# Mutating a minibinder against a helix-turn-helix domain-containing protein from Pectobacterium brasiliense

Target sequence: MRFHQTNLHARKLSVALHRDQKPEAVPATEDEHQLANALDDFIRTHALYTDPGMTLQRLSKRMGIPLRRLSETINRVHGRNFSQVMNEYRIEEAKRLLSQTDDRITDIMLSSGFQTKSNFNREFLRLTGVSPSIWRSQYPLQEQTTASATPPEENR

Starting minibinder: DEDEFDPEFGFSFMLVLMRNMFERIRRNGGRMSPEEIRRIFARMRRRIREFLRRLREWLRRRRQ

Computed backbone of the complex, before any changes:
């Protein structure tokens, strides 16, 4: 059952860590996990990653949650800083758009929250192992047509 | 680019926190001690109180 948008972030990390090297993060408390889970849901459902100017300080002020608490929570639960977490969400969105649409790669880059092609290409390669164009070539559009939907009369 | 408290933004996050809290209790409530449940509610109550305090301050400033 693959069409669920469940915990994609956690699944990708799990796949990337198949080797014997399982880095052990500092154990997070139950309260930190609760806050982190809510924050992950909030980032995803409000597409906060599409804003290239979103910083943890800005998020802290707007939410009314102390910056230190957010920073400690992210570090303890994810083992990464906020910028890295956001780029992972941005790349997940880019992967989805590359596989689901014919949009230009530059447009996908911008709508996913990246500002420069070099940063996008670097992060994409780092997180997926391939370039965006190669990623897209691995997911050709579905051969099954919604053919009952009529194309413009001009062509058929 | 706002560096100020945003009540709608903050309230939306509070709703996500509340939903996650209730989902956790729904999924695991039979295995939770009463003490554990009390701690979850106490934390949520503290977070709501802090949000309401920030909201009242924000409202006061706007009435001036």
């Amino acid at each position: 059952m693959r069409f669920h948008q469940t915990n994609l972030h956690a699944r990708k990390l799990s796949v990337a860590l198949h080797r014997d090297q399982k880095p052990e993060a500092v154990p997070a408390t139950e309260d930190e996990h609760q806050l982190a889970n809510a924050l992950d849901d909030f980032i995803r459902t409000h597409a906060l990653y599409t804003d290239p100017g979103m910083t943890l300080q800005r998020l802290s002020k707007r939410m009314g949650i102390p910056l230190r608490r957010l920073s400690e929570t992210i570090n303890r639960v994810h083992g990464r800083n906020f910028s890295q977490v956001m780029n992972e969400y941005r790349i997940e969105e880019a992967k989805r758009l590359l596989s689901q649409t014919d949009d230009r790669i530059t447009d996908i880059m911008l709508s996913s929250g990246f500002q420069t092609k070099s940063n996008f290409n670097r992060e994409f390669l780092r997180l997926t192992g391939v370039s965006p164009s190669i990623w897209r070539s691995q997911y050709p559009l579905q051969e099954q047509t919604t053919a009952s939907a009529t194309p413009p009369e001009e062509n058929r | 680019d706002e560096d100020e408290f945003d009540p709608e933004f903050g309230f939306s996050f509070m709703l996500v926190l509340m939903r996650n809290m209730f989902e956790r209790i729904r999924r695991n409530g039979g295995r939770m001690s009463p003490e554990e449940i009390r701690r979850i509610f106490a934390r949520m109550r503290r977070r709501i109180r802090e949000f309401l305090r920030r909201l009242r301050e924000w409202l006061r400033r706007r009435r001036q």

All structures and outcomes here were computed, not measured, with each effect judged by comparing predicted interfaces.

## The first helix and the loop before it

The first variant carried F13W, and predicted binding was greatly diminished relative to the starting design, which served as the baseline. Phe13, in the binder's first helix, had nestled among the target's Leu35, Ala38, Leu39, Phe42, Met63 and Ile65. With tryptophan, the complex could not be modelled reliably. This hydrophobic pocket probably had no room for the larger indole ring.

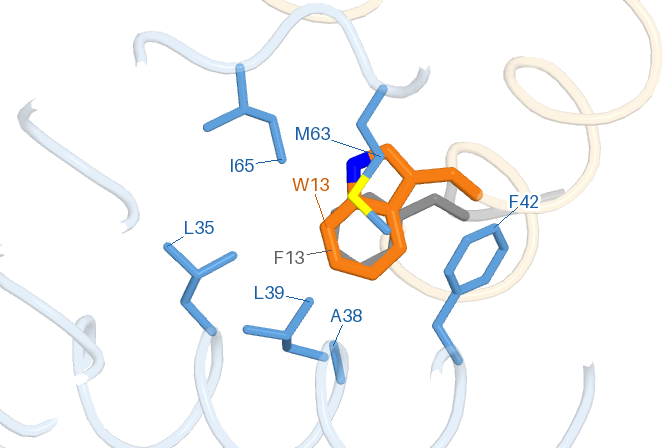
F13W beside the target's Leu35, Ala38, Leu39, Phe42, Met63 and Ile65, with the old side chain gray, the new one orange and target residues blue. Throughout, dashed lines are the polar contacts of just the one model drawn; the text counts only contacts that most of the models share.

With D6N, predicted affinity stayed about where it was. Asp6, in the binder's N-terminal loop, had rested against the target's Arg62, forming both a salt bridge and a backbone-to-backbone hydrogen bond. Asparagine kept only the hydrogen bond, while salt bridges appeared from binder Glu2, Arg46 and Glu50 to target Arg58, Asp31 and Arg69, respectively. Either the original charge pair mattered little or these made up for it. The baseline was unchanged.

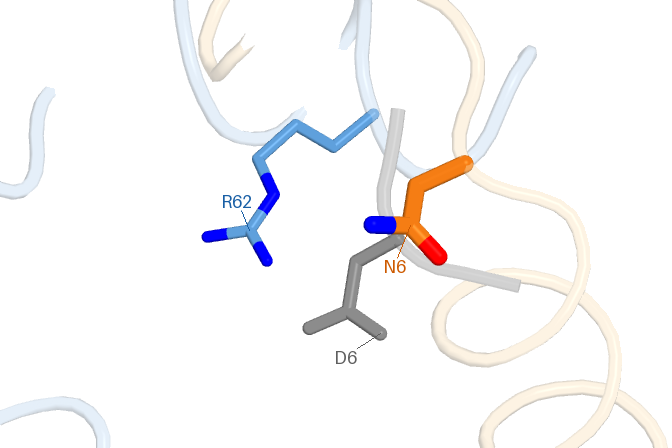
D6N next to the target's Arg62.

Against the baseline, D1L with F13Q came out strongly negative for computed binding. The binder's Asp1 had made no lasting contact, whereas Phe13 had filled the hydrophobic pocket, and the variant had no trustworthy binding mode. A polar amide among greasy side chains was the likelier culprit, although the two mutations were not separated.

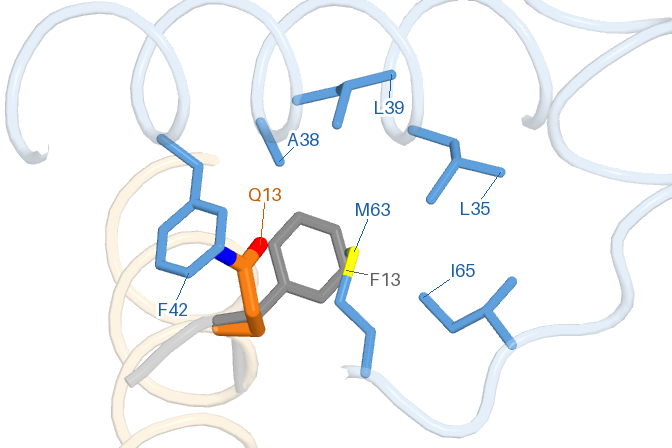
F13Q overlaid on the earlier design's pose, with the target's Leu35, Ala38, Leu39, Phe42, Met63 and Ile65.

The F9Y and R43G pair seemed to hurt predicted binding. Phe9, in the binder's first helix, had lain against the target's Phe42, Leu48, Leu59, Arg62 and Met63, and tyrosine lost touch with Leu48 and Met63. In the second helix, glycine gave up Arg43's salt bridge to target Asp31. New contacts from binder Glu2 to target Arg58 and binder Arg54 to target Gly64 evidently did not compensate. Either mutation could have contributed.

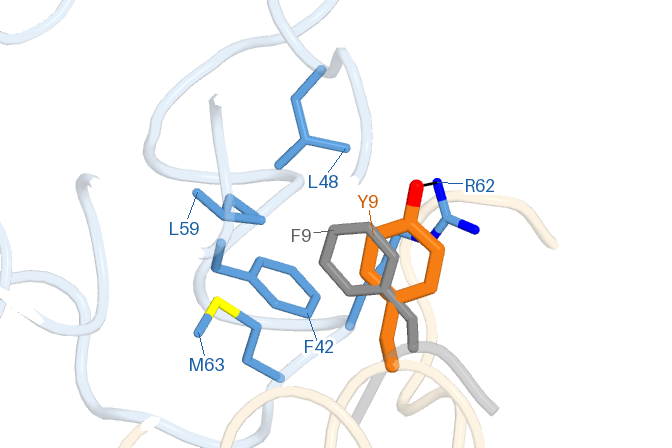
F9Y among the target's Phe42, Leu48, Leu59, Arg62 and Met63.

Once E4K and F13A were made, the modelled interaction was severely undermined. The binder's Glu4 had only grazed the target's Lys61 and Arg62, and no dependable complex emerged to show the new contacts. Alanine would leave the Phe13 pocket largely empty, and lysine would bring positive charge toward basic neighbours, so both were plausible liabilities.

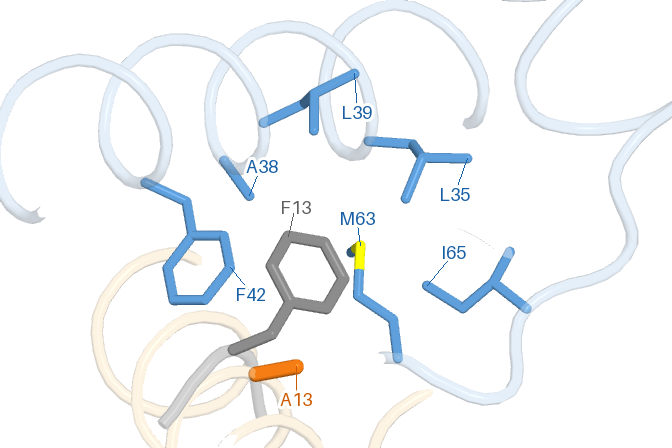
F13A overlaid on the earlier design's pose, facing the target's Leu35, Ala38, Leu39, Phe42, Met63 and Ile65.

For S12E, computed binding was essentially unaltered. Ser12, in the binder's first helix, had leaned on the target's Phe42. Glutamate kept that contact and added a hydrogen bond to target His46, while binder Glu50 paired with target Arg69 and binder Arg54 met target Gly64. These additions brought no clear benefit, perhaps because exposed polar groups are nearly as well satisfied by water. The mutation was not kept.

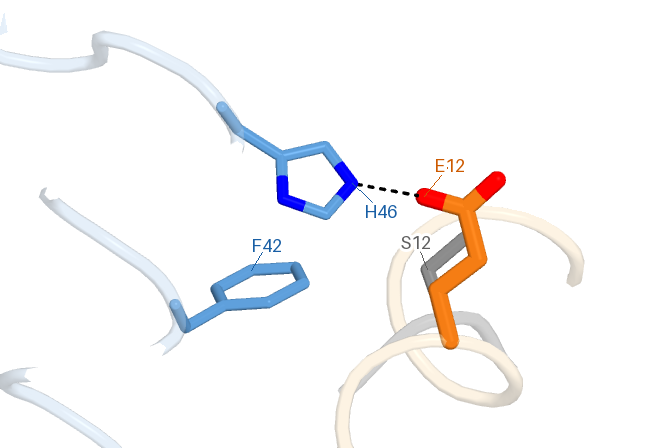
S12E with the target's Phe42 and His46.

The next variant combined S12P with M21A, and predicted binding was sharply reduced. The binder's Ser12 had touched target Phe42 and its Met21 had just brushed target Gln34, but the variant could not be placed with confidence. Proline lacks a backbone amide hydrogen and may have distorted the helix between Phe9 and Phe13, though a cost from shortening Met21 could not be excluded.

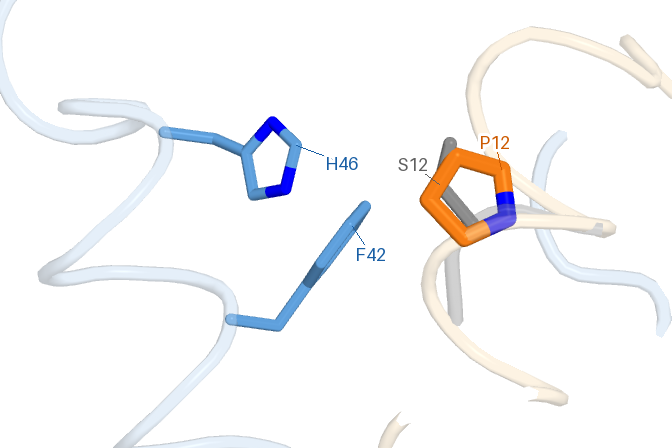
S12P near the target's Phe42 and His46.

With D1M and F5M, expected affinity fell steeply. The binder's Asp1 had no stable partner, but Phe5, in the same loop, had covered the target's Met63 and Gly64. The prediction no longer settled on a credible complex. A flexible methionine may be a poor substitute for a flat ring lying across that surface, although this pair did not isolate it.

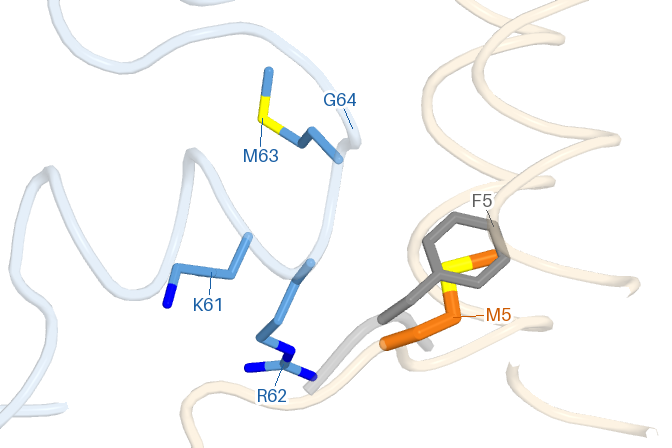
F5M by the target's Lys61, Arg62, Met63 and Gly64.

F9Y alone, compared with the baseline, was strongly negative for computed binding. The binder's tyrosine still reached target Phe42, Leu48, Leu59 and Arg62 and hydrogen-bonded to Arg62, while binder Arg47 gained a hydrogen bond to target Gln34. As before, however, the contact with target Met63 disappeared, suggesting that accommodating a hydroxyl disturbed the ring's hydrophobic fit. The contacts did not explain why F9Y fared worse alone than with R43G.

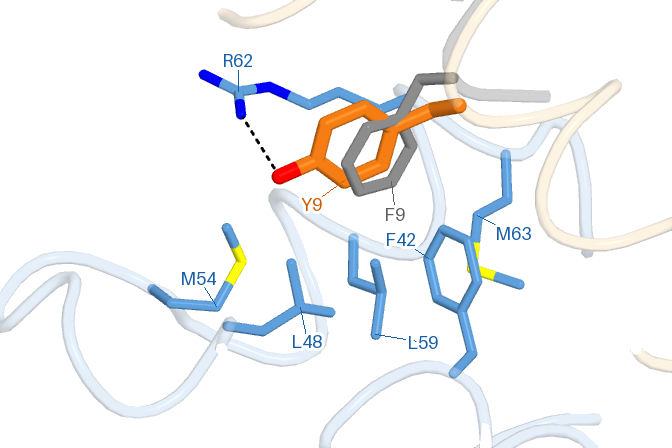
F9Y with the target's Phe42, Leu48, Met54, Leu59, Arg62 and Met63.

The D1E change seemed to do little or nothing to predicted binding. Neither aspartate nor glutamate at the binder's N-terminus held a persistent contact with the target, so lengthening the side chain at the same charge had little to act on. Asp1 stayed in the baseline.

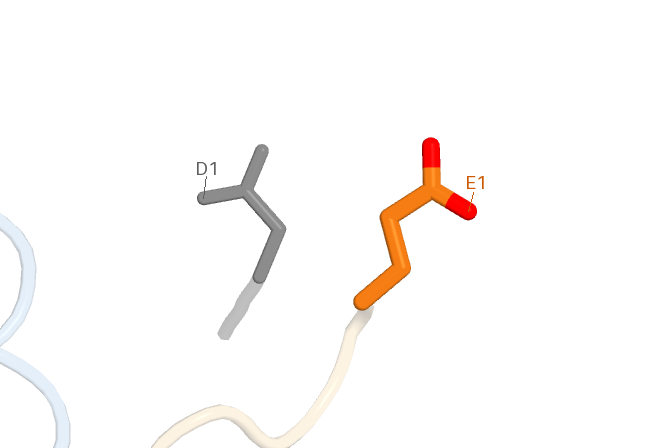
D1E with the old binder overlaid on the new pose and no target residue near enough to draw.

Once S12F was made, the modelled interaction was badly weakened. The binder's small serine had fitted against target Phe42, whereas phenylalanine left no reliable bound arrangement. Since glutamate had been tolerated, length alone was probably not the problem. A flexible chain can bend toward solvent, while a rigid ring may have crowded the target's Phe42 and His46.

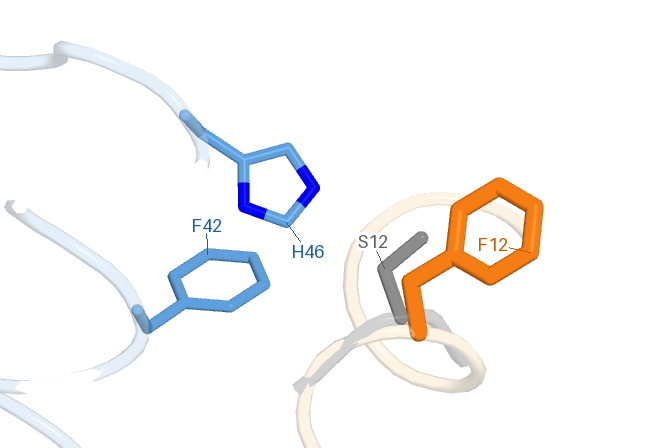
S12F beside the target's Phe42 and His46.

For F13L, computed binding was much weaker. The contacts that binder Phe13 had made, from target Leu35 across to Met63 and Ile65, gave way to an uncertain complex. Leucine is hydrophobic too, so greasiness was apparently not enough. Taken with the tryptophan result, this suggested a pocket closely matched to the size and flat shape of a phenyl ring.

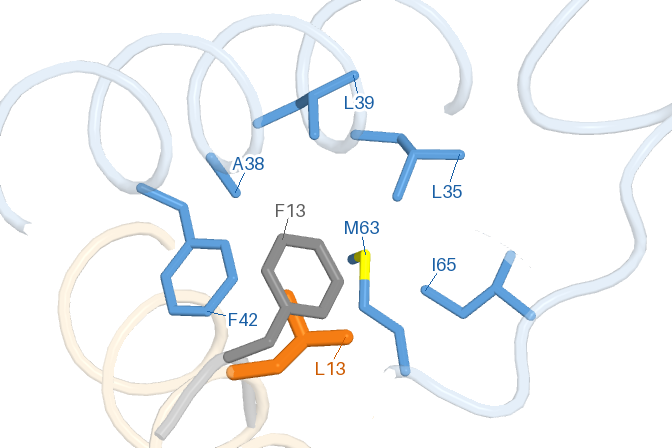
F13L overlaid on the earlier design's pose, among the target's Leu35, Ala38, Leu39, Phe42, Met63 and Ile65.

F5L and F9L were examined together, and predicted binding was greatly diminished. Where binder Phe5 had sat firmly on target Met63 and Gly64, leucine only skimmed the stretch from Lys61 to Gly64. Binder Leu9 kept target Phe42 and Arg62 and picked up His46, but lost Leu48, Leu59 and Met63. Binder Arg54 newly met target Gly64. The smaller side chains seemed unable to cover the hydrophobic surface, though their shares of the loss were unresolved.

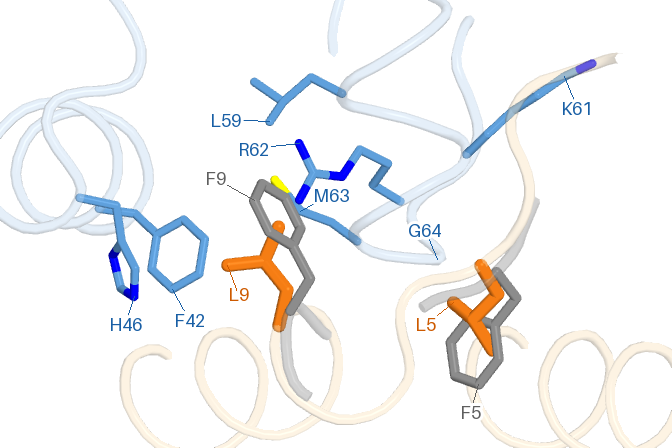
F5L and F9L with the target's Phe42, His46, Leu59, Lys61, Arg62, Met63 and Gly64.

## The second helix facing Asp31 and Arg69 of the target

With R47Y, predicted affinity increased. Arg47, in the binder's second helix, had sat close to the target's Arg69, one positive charge beside another. Tyrosine instead lay against Arg69 and hydrogen-bonded to both it and target Asp31. Binder Met21 also settled onto target Gln34, and binder Arg46 formed a salt bridge with Asp31, although it came near Arg69 as well. Replacing a repulsion with packing and hydrogen bonds probably explained the gain, and this variant became the baseline.

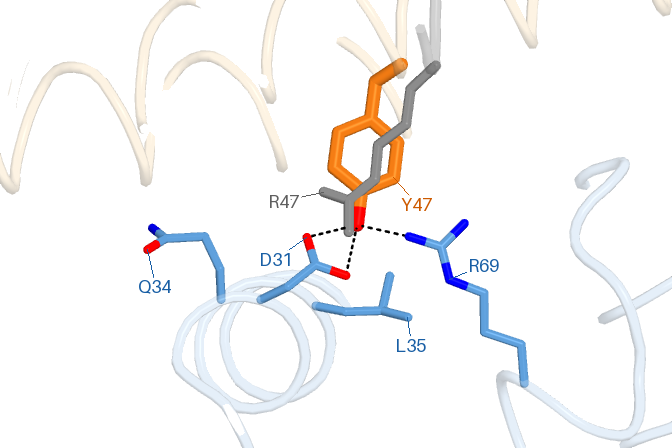
R47Y with the target's Asp31, Gln34, Leu35 and Arg69.

## Around the aromatic core and along the polar rim

Against this new baseline, G10A with S12A was positive for computed binding. The binder's Gly10 had scarcely reached target Arg62 and Met63, whereas alanine set a methyl group against Met63. Binder Ala12 preserved serine's contact with target Phe42. Alanine favours a helix more than glycine or serine does, so the pair may have steadied the segment carrying Phe9 and Phe13 as well as improving the fit. Neither mutation could be credited alone, and both joined R47Y in the baseline.

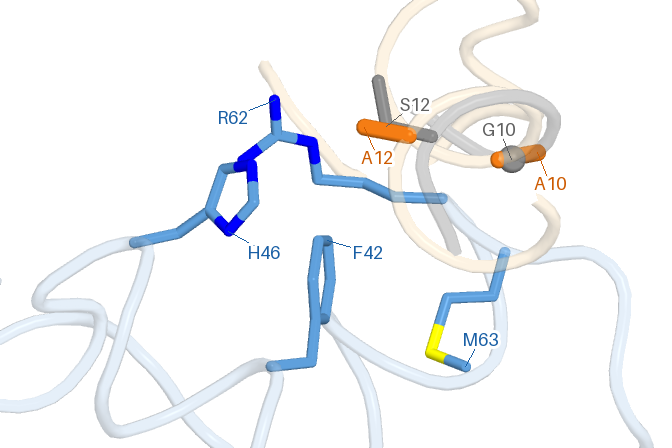
G10A and S12A facing the target's Phe42, His46, Arg62 and Met63.

The V16T and R43T pair seemed to leave predicted binding much the same. In the binder's first helix, threonine retained Val16's contact with target Ala38 and added Phe42. Binder Arg43, which in this baseline formed salt bridges with target Glu30 and Asp31, gave way to a threonine that only grazed Asp31 and Gln34. Binder Leu17 also slipped off Gln34. The changes were either minor or offsetting, and the pair was not adopted.

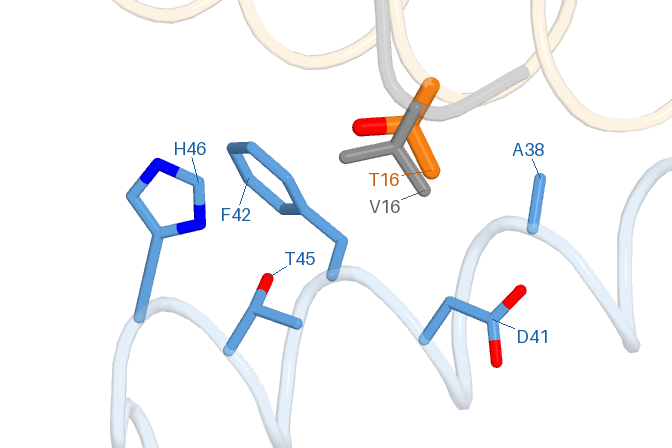
V16T near the target's Ala38, Asp41, Phe42, Thr45 and His46.

Once D3G and E4N were made, the modelled interaction was preserved at about the baseline level. Glycine removed the salt bridge between binder Asp3 and target Arg58, while asparagine, like Glu4, stayed at the fringe of target Lys61 and Arg62. Binder Arg43 traded its salt bridge with target Asp31 for a hydrogen bond to Gln34. These loop charges appeared dispensable, but removing them offered nothing to carry forward.

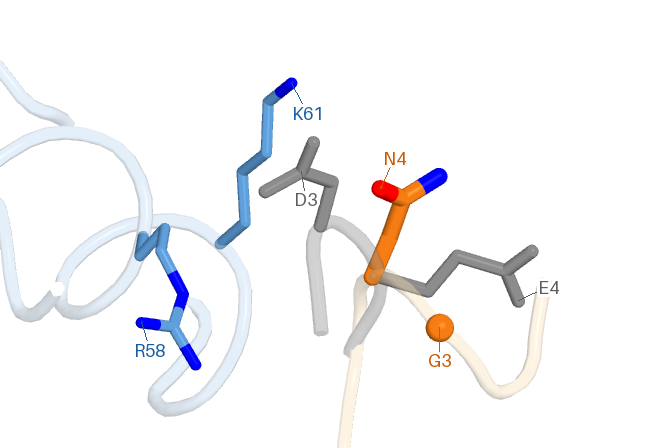
D3G and E4N by the target's Arg58 and Lys61.

For V16T alone, computed binding was practically unaltered. Where binder Val16 had touched target Ala38, threonine reached Asp41 and Phe42 as well. The two side chains are similar in shape, and a site bordering an aspartate could presumably accept either a methyl or a hydroxyl. Valine was retained.

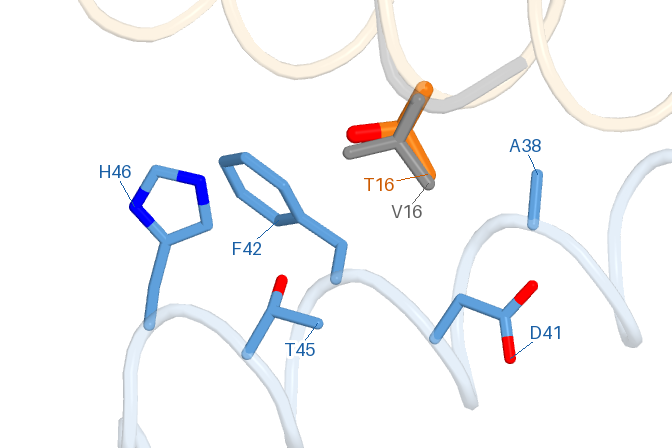
V16T with the target's Ala38, Asp41, Phe42, Thr45 and His46.

R43T was also examined alone, and predicted binding was largely unaffected. The binder lost Arg43's salt bridges to target Glu30 and Asp31, leaving threonine in glancing contact with Asp31, while binder Arg24 came to rest against Glu30. Those bridges probably added little, perhaps because other binder arginines served the same acidic patch. With both mutations neutral separately, the earlier V16T and R43T result needed no cancellation to explain it. The baseline stood.

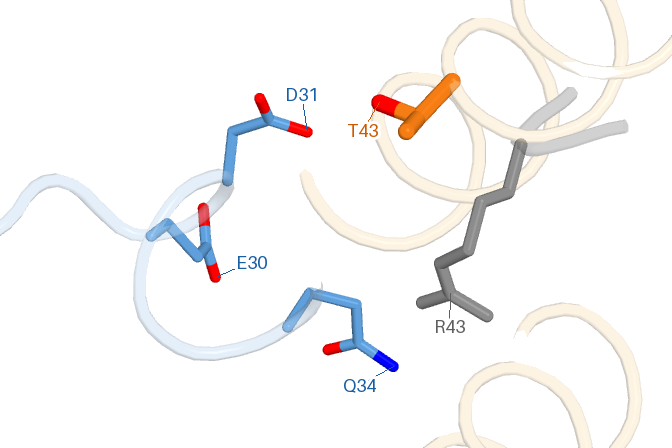
R43T opposite the target's Glu30, Asp31 and Gln34.

## What the target wants from a binder

The best design carried G10A, S12A and R47Y. Its interface was modelled with confidence, and it was predicted to bind far better than the starting design.

Its sequence: DEDEFDPEFAFAFMLVLMRNMFERIRRNGGRMSPEEIRRIFARMRRYIREFLRRLREWLRRRRQ

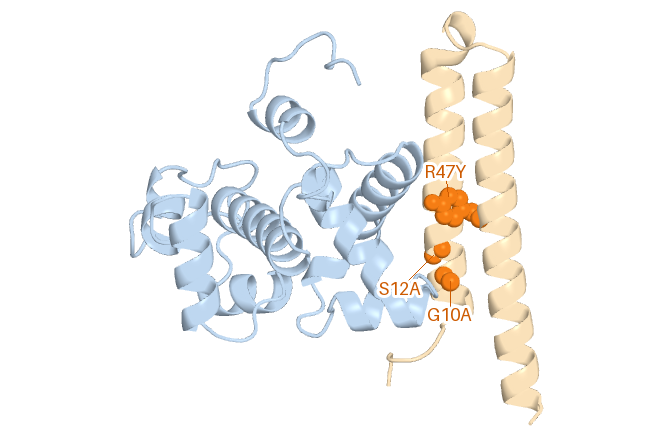
The whole final complex, with the target pale blue, the binder pale orange and side chains that differ from the start as orange spheres.

Above all, the predictions favoured phenylalanine at binder positions 13 and 9. Phe13 filled the pocket formed by the target's Leu35, Ala38, Leu39, Phe42, Met63 and Ile65, and Phe9 took the adjoining site lined by Leu48 and Leu59. Even close substitutes, such as leucine or tryptophan at 13 and tyrosine at 9, were costly. Binder Phe5, over target Met63 and Gly64, also looked worth keeping, though it was only changed alongside other mutations.

Around that core, the models preferred small, helix-forming alanines at binder positions 10 and 12, taken as a pair. They argued against a bulky ring at 12, and probably against proline. At binder position 47 they favoured tyrosine, which could hydrogen-bond to both Asp31 and Arg69 of the target, over an arginine facing a like charge.

Binder positions 1, 3, 4, 6, 16 and 43 tolerated certain polar or small replacements with little predicted effect, and extra salt bridges or hydrogen bonds did not by themselves signal improvement. The predictions favoured keeping the aromatic fit intact, supporting the helix that presented it, and relieving the repulsion at its edge.